# A helical minibinder against shikimate kinase

The starting design is a 63-residue, three-helix minibinder set against shikimate kinase from Planctomycetaceae. All structures and binding effects here are computed, not observed.

Target: MKISLIGYRGTGKTTIGAKLAEDLHLGFIDADQLLQERAGRKISEIFATDGEPVFRQLEADLIHELANSKESFVLSTGGGVILRPENRAALQSAGPVVWLKATPRTICTRLKLDSATAHQRPALLAETKPDHTPEEQMLYEVTTLLARREPFYQETASFDVTTDERDETQIVREILEKLVDLKIQSHR

Starting binder: DAIREVFRLQREIEREHPGKPAATEAEILANSVVRRYLLSGDASPEDLEAAKRKLEAVRRRYQ

Here is the predicted structure of the unmutated complex.
């Protein structure tokens, strides 16, 4: 059984995914981490050296490999994985797809906390606003990219779960309940 | 559905005893049967009813 988590960076996919995998006694795979391990480079380095199209192809190749694996796991995906229709189809065919949602402000707060200990992902917007502080620019970027990606998250997901200001135990419990609901519906 | 009742009982115990041993015990019981239901289908109607009785017993023990 494969369960995939989709959503923007900072929605808690890795943390929630790891707890969900633990509760289900499944393996846990972070697709971005696995991609970096196999490439021997950070995603920011791939973007800087080879560009986004090369990264998106590496991502697509990995998603197709994982979707065709015979192993069972919870998969945390990159925030842009849903941009390619073949990735959306591969994730949907592999099993349930859970969309983790958060507001742009919640995402920014979590990304600022993570940047104290993690490599920062490169900016995905070429445009900067000259009168923005760094925080205002991050909120603008998150808001803009999330709005562009949201239709694809919606289309791909089996269901969604909001993560703003909620305990991880509560979030994982809701995911388990909705997975049960899907299984009941599939047996009707 | 019996599986939904397992979730309901676990949530009620969690609400009654937030962060306490009763809540932890209820989570472990619910997770065990929910995991079997999702992954292997080994949670028979009898297993689900047994899980409900165990959860009710936890609730009574910690009242």
């Amino acid at each position: 059984m494969k369960i995939s988590l989709i959503g923007y960076r900072g929605t808690g996919k890795t943390t929630i995914g790891a707890k969900l995998a633990e509760d289900l006694h499944l393996g846990f795979i972070d697709a971005d981490q696995l991609l970096q391990e196999r490439a021997g480079r950070k995603i920011s380095e791939i973007f800087a050296t080879d560009g986004e199209p090369v990264f998106r192809q590496l991502e697509a190749d990995l998603i197709h490999e994982l979707a065709n694996s015979k192993e069972s796991f919870v998969l945390s995906t990159g925030g842009g994985v849903i941009l390619r229709p073949e990735n959306r189809a591969a994730l949907q065919s592999a099993g349930p797809v859970v969309w983790l949602k958060a507001t742009p402000r919640t995402i920014c707060t979590r990304l600022k906390l993570d940047s104290a200990t993690a490599h920062q992902r490169p900016a995905l917007l070429a445009e900067t606003k000259p009168d923005h502080t760094p925080e205002e620019q991050m909120l603008y970027e998150v808001t803009t990219l999330l709005a562009r990606r949201e239709p694809f998250y919606q289309e791909t997901a089996s269901f969604d779960v909001t993560t703003d200001e909620r305990d991880e135990t509560q979030i994982v419990r809701e995911i388990l309940e909705k997975l049960v609901d899907l299984k009941i519906q599939s047996h009707r | 559905d019996a599986i939904r009742e397992v979730f309901r009982l676990q949530r009620e115990i969690e609400r009654e005893h937030p962060g306490k041993p009763a809540a932890t015990e209820a989570e472990i019981l619910a997770n065990s049967v929910v995991r079997r239901y999702l992954l292997s289908g080994d949670a028979s109607p009898e297993d689900l009813e047994a899980a409900k009785r165990k959860l009710e017993a936890v609730r009574r023990r910690y009242q």

Binder helices 1 and 2 lie across the target's C-terminal helix, with Phe7, Val34, Tyr37 and Leu38 covering its Leu176, Leu179 and Val180. Salt bridges line one edge, while helix 2 also reaches target residues 23–26. Each trial modifies the best design so far, the parent sequence.

## The hydrophobic patch

Trial 1 combines I3Y, R35G and L38N. Binder Ile3 touches target Val180, Arg35 lies against Leu24 and His25, and Leu38 contacts Leu179 and Val180, with a backbone hydrogen bond to Lys183. Under these replacements, predicted affinity drops sharply. No reliable pose emerges; stripping away side-chain packing and putting glycine in a helix are both plausible costs.

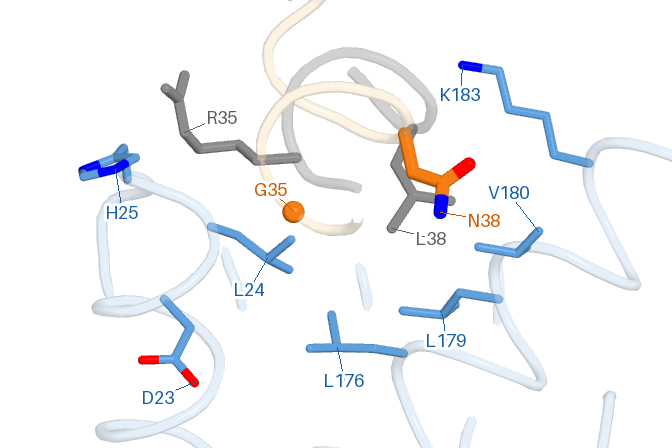
L38N and R35G near target Leu24, His25, Leu179 and Val180, with old side chains gray, new ones orange and target residues blue. Dashes in these pictures mark polar contacts in a single prediction; a bond that most other predictions lack is treated as absent in the text.

Trial 2 makes F7Y, Y37F and L39F. Binder Phe7 covers target Leu176, Glu177 and Val180, Tyr37 meets Val180 and Lys183, and Leu39 touches Met1 and Leu26. This variant is predicted to bind worse. Its placement is uncertain, so contacts offer no explanation.

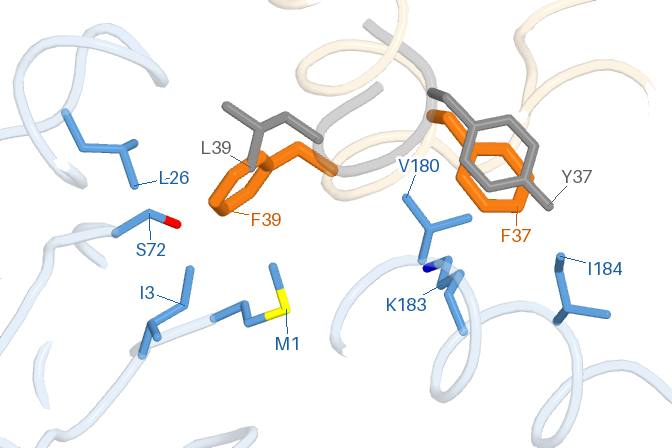
Y37F and L39F near target Met1, Leu26, Val180 and Lys183.

Trial 3, L38G with L39K, replaces the binder leucines spanning target Leu179, Val180, Met1 and Leu26. Against the parent sequence, modelled binding is far weaker. Again the pose is unresolved, but a missing side chain and a new charge probably suit this greasy surface poorly.

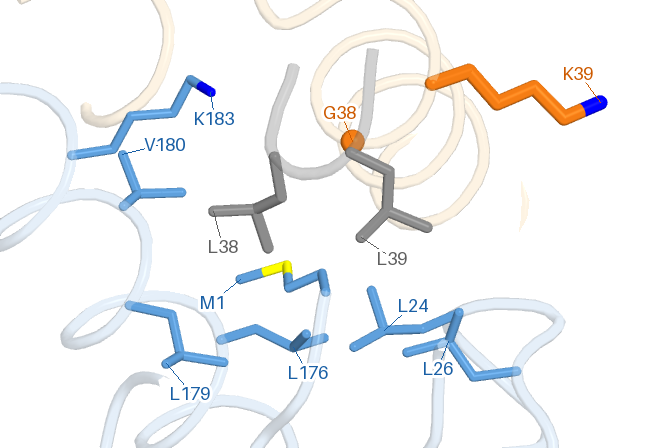
L38G and L39K, laid onto the earlier design's pose, near target Met1, Leu26, Leu179 and Val180.

## Along Arg173, Glu177 and Asp181

Trial 4 brings F7Y, Q10N and R11I. Next to binder Phe7 on the hydrophobic patch, Gln10 grazes target Arg173 and Arg11 pairs with Glu177. Expected affinity falls steeply. There is no trustworthy pose, though isoleucine cannot keep the salt bridge, and tyrosine's hydroxyl may be awkward to bury.

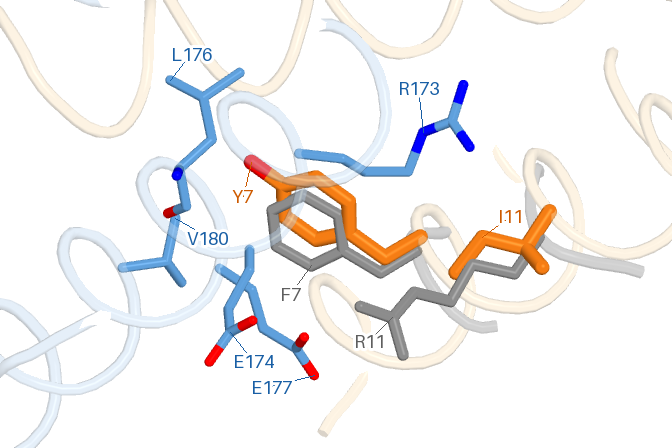
F7Y and R11I near target Arg173, Leu176, Glu177 and Val180.

Trial 5 revisits the same binder phenylalanine and glutamine with F7H and Q10D. The variant is predicted to bind about as well. His7 keeps the ring's contacts, Asp10 forms a salt bridge with target Arg173, and binder Glu14 also reaches that arginine. The new pairing may offset a less hydrophobic ring.

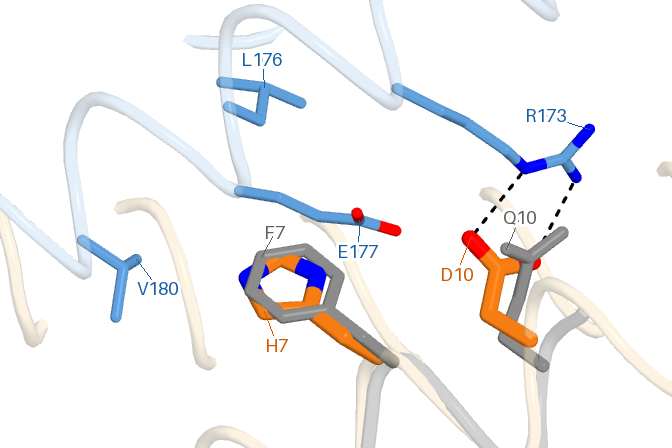
F7H and Q10D near target Arg173, Leu176, Glu177 and Val180.

Trial 6 pairs R4L with E27D. Binder Arg4 bridges to target Asp181; Glu27 bridges to Lys19 but sits near the like-charged Asp23. Computed binding is equivalent. Leu4 finds target Ile184, while Asp27 only brushes Arg173. Both salt bridges go, perhaps balanced by new packing and less repulsion.

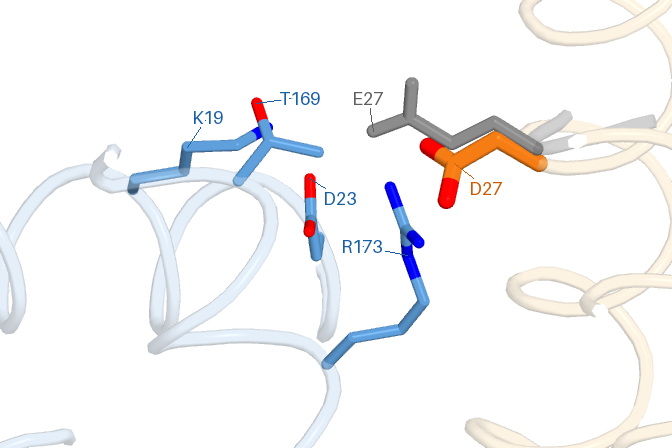
E27D near target Lys19, Asp23, Thr169 and Arg173.

Trial 7 makes A30L and K54R, at binder positions with no steady target contact. Predicted affinity goes up. Leu30 now rests on target Arg173, whose long aliphatic stem can accept a hydrophobic neighbour. That is the likelier cause, although Arg54, still off the interface, may contribute. Both replacements enter the parent sequence.

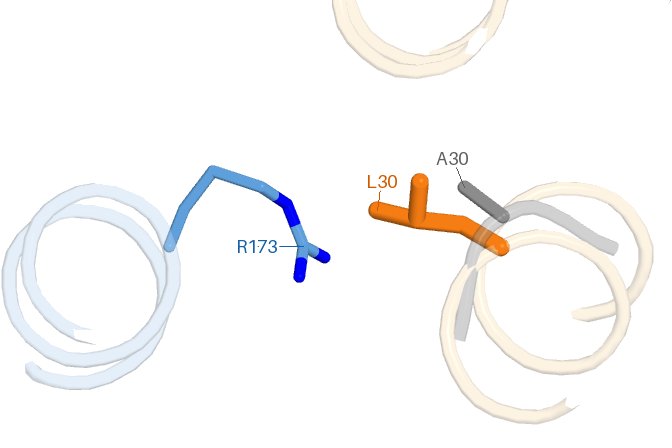
A30L beside target Arg173.

## Around Met1, Leu24 and Leu179

Trial 8, L38F with L39M, returns to the binder leucines over target Leu179, Val180, Met1 and Leu26. The variant is predicted to bind much worse. Met39 keeps its partners, but Phe38 reaches toward target Met1, Ile3 and Pro96, giving up Val180 and the Lys183 hydrogen bond. Binder Leu30 also leaves Arg173, suggesting that the bulky ring shifts the helix.

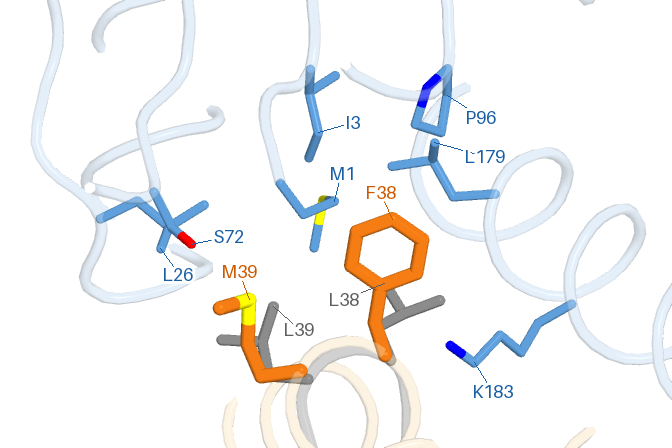
L38F and L39M near target Met1, Ile3, Leu26, Pro96 and Leu179.

Trial 9 combines Q10L, R35Q and L38I. In the parent sequence, Gln10 and Arg35 hydrogen-bond to target Arg173 and His25 respectively, and Leu38 covers Leu179 and Val180. Modelled binding is weaker. Leu10 touches Arg173 without a hydrogen bond, Gln35 trades His25 for the Leu24 backbone, and Ile38 trades Val180 for Met1. Binder Leu30 loses Arg173 too, so several losses may add up.

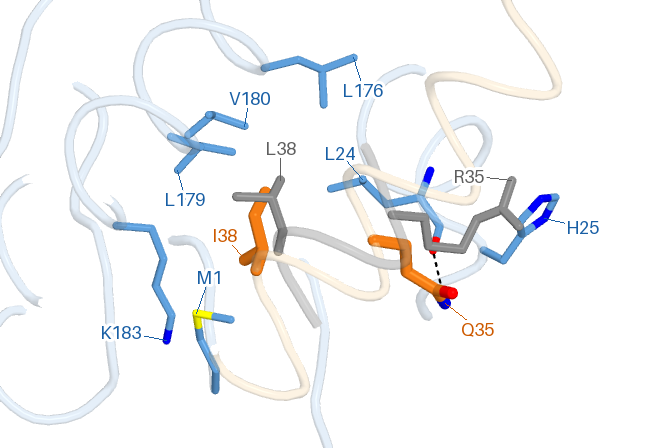
L38I and R35Q near target Met1, Leu24, His25, Leu179 and Val180.

## From Asp23 across to Glu177

Trial 10 makes F7L, N31S and L39Y. Binder Phe7 now spans target Arg173, Leu176, Glu177 and Val180; Asn31 touches Asp23, and Leu39 meets Met1 and Leu26. Expected affinity goes down a long way. Ser31 keeps Asp23, but Leu7 loses Leu176, Tyr39 loses Leu26, and binder Arg11 crowds the like-charged Arg173. Poorer hydrophobic coverage is a plausible cause.

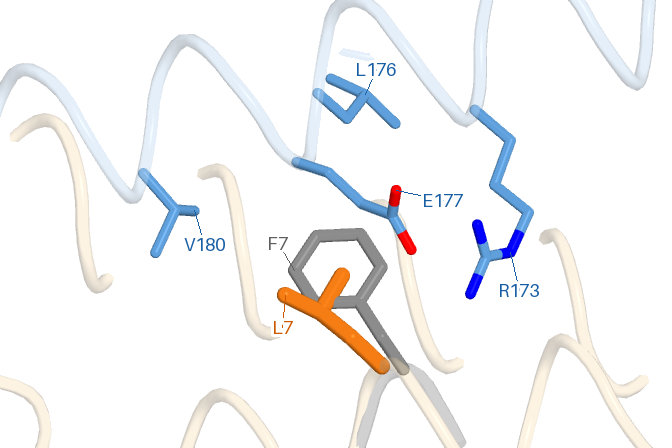
F7L near target Arg173, Leu176, Glu177 and Val180.

Trial 11 introduces R11K and E27M, replacing the binder's partners for target Glu177 and Lys19. The variant is predicted to bind better. Lys11 keeps the Glu177 bridge and adds contact with Arg173. Met27 lightly touches Thr169 and Arg173, shedding both the Lys19 bridge and the repulsion from Asp23. Asp27 shed those too without a net gain, so the added packing may matter. Both replacements carry forward.

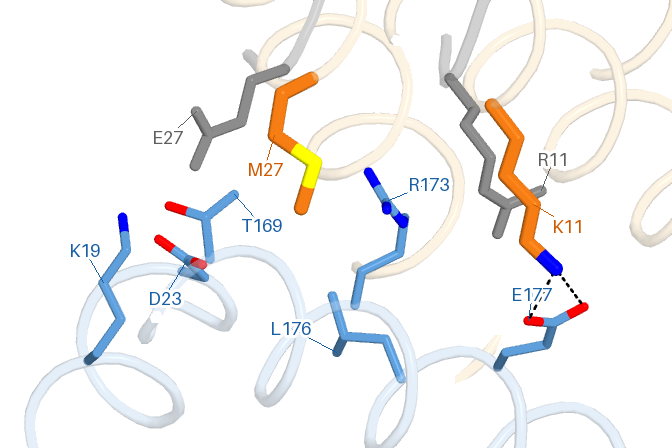
E27M and R11K near target Lys19, Asp23, Thr169, Arg173 and Glu177.

Trial 12 tries R8E and S40D; neither binder residue holds a steady target contact. Computed binding matches the parent sequence. Asp40 stays clear of the target, and Glu8 approaches the like-charged Glu177 with no evident net penalty.

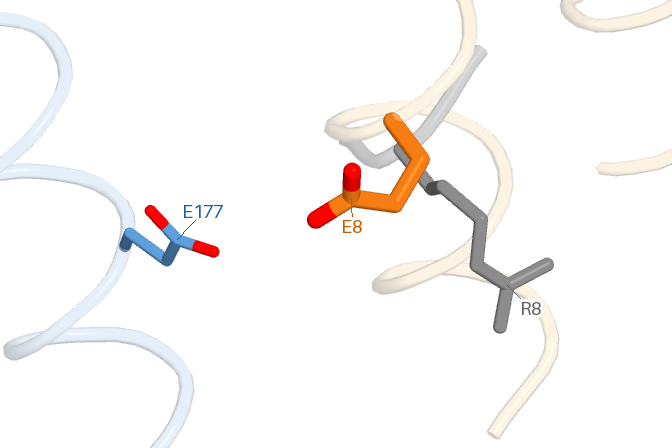
R8E beside target Glu177.

Trial 13 combines R8E with A43V and A50E, in a binder loop and helix 3, all without steady target contact beforehand. Predicted affinity rises. Glu8 again sits near target Glu177, and Val43 and Glu50 make no steady contact, so the interface does not explain the gain. All three join the parent sequence.

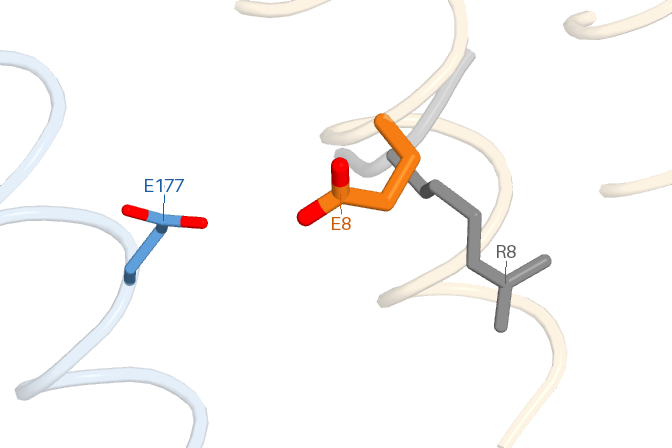
R8E next to target Glu177.

Trial 14 makes K11R and S40D. Binder Lys11 contacts target Arg173 and Glu177, while Ser40 has no steady partner. The variant is predicted to bind worse. Arg11 keeps the salt bridge but loses the Arg173 packing, and binder Glu8 no longer abuts Glu177. Lysine may fit better here, though Asp40 could share the blame.

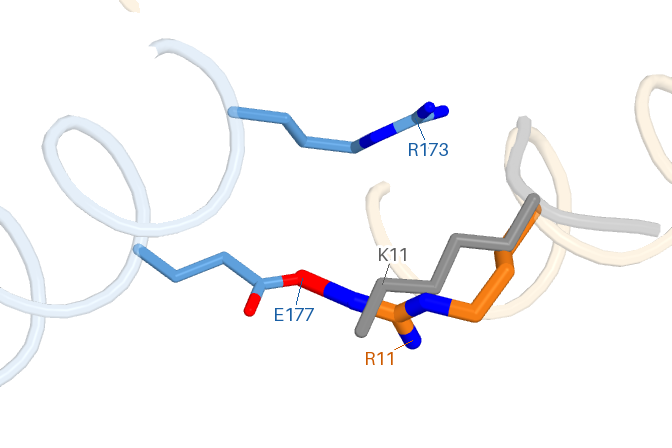
K11R near target Arg173 and Glu177.

Trial 15 pairs that same K11R with R35N, replacing the binder arginine on target Leu24 and His25. Modelled binding is far weaker. Arg11 keeps Glu177 but brings its charge near Arg173, and Asn35 bonds to the Leu24 backbone, apparently too short for His25. Binder Asp1 and Leu30 also lose target Ile184 and Arg173, hinting at a wider shift.

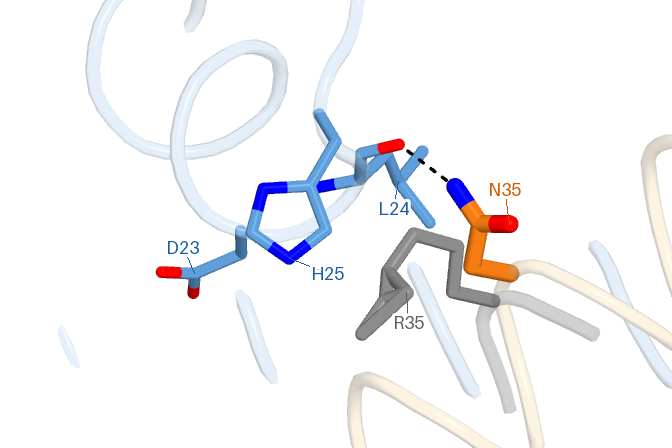
R35N near target Asp23, Leu24 and His25.

Trial 16 makes I3F, E8Y and K11Y. Binder Ile3 touches target Val180, Glu8 neighbours Glu177, and Lys11 contacts Arg173 and Glu177. Expected affinity holds steady. Phe3 keeps Val180, Tyr8 has no steady partner, and Tyr11 rests on Arg173 without the salt bridge. Binder Met27 and Leu30 leave Arg173, but extra packing by Val34 and Leu38 may compensate.

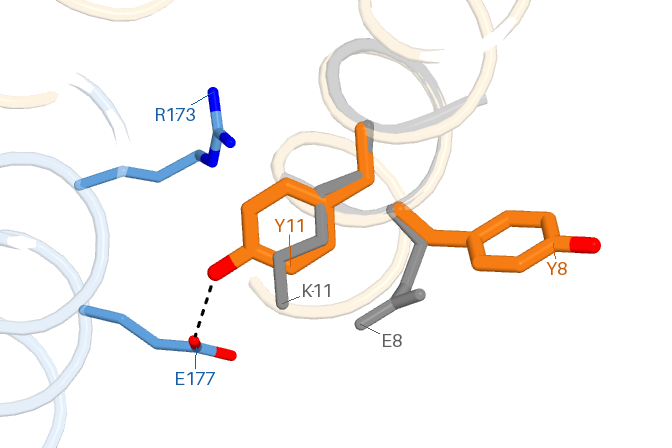
K11Y and E8Y near target Arg173 and Glu177.

## What the target wants

The best design comes from trial 13 and carries R8E, R11K, E27M, A30L, A43V, A50E and K54R. It has a confidently modelled interface and is predicted to bind far better than the start.

Final binder: DAIREVFELQKEIEREHPGKPAATEAMILLNSVVRRYLLSGDVSPEDLEEAKRRLEAVRRRYQ

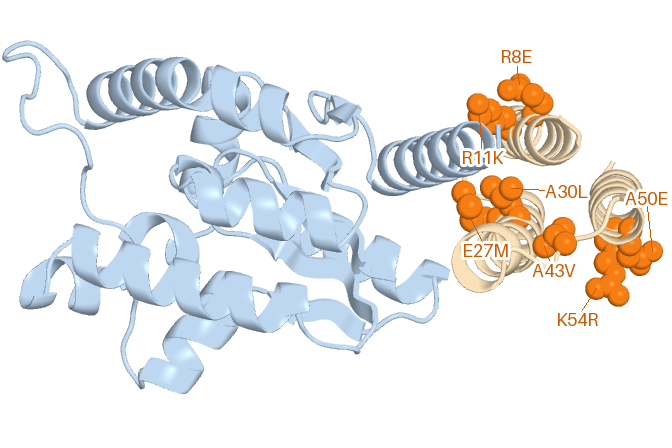
The final complex, target pale blue and binder pale orange, with side chains that differ from the start as orange spheres.

The predictions favor covering target Leu176, Leu179 and Val180 with binder Phe7, Val34, Tyr37 and Leu38, extended by Leu39 on Met1 and Leu26 and the long Arg35 on His25. Around target Arg173, they favor hydrophobic Met27 and Leu30, polar partners at binder positions 10 and 14, and lysine over arginine at 11. The salt bridges to target Lys19, Glu177 and Asp181 each look negotiable.

They disfavor replacing binder Leu38 or Leu39, even with other hydrophobic residues, shortening Arg35, and putting tyrosine or leucine at position 7, where histidine appears tolerated. Every trial changes several residues, so these preferences remain inferences from combinations.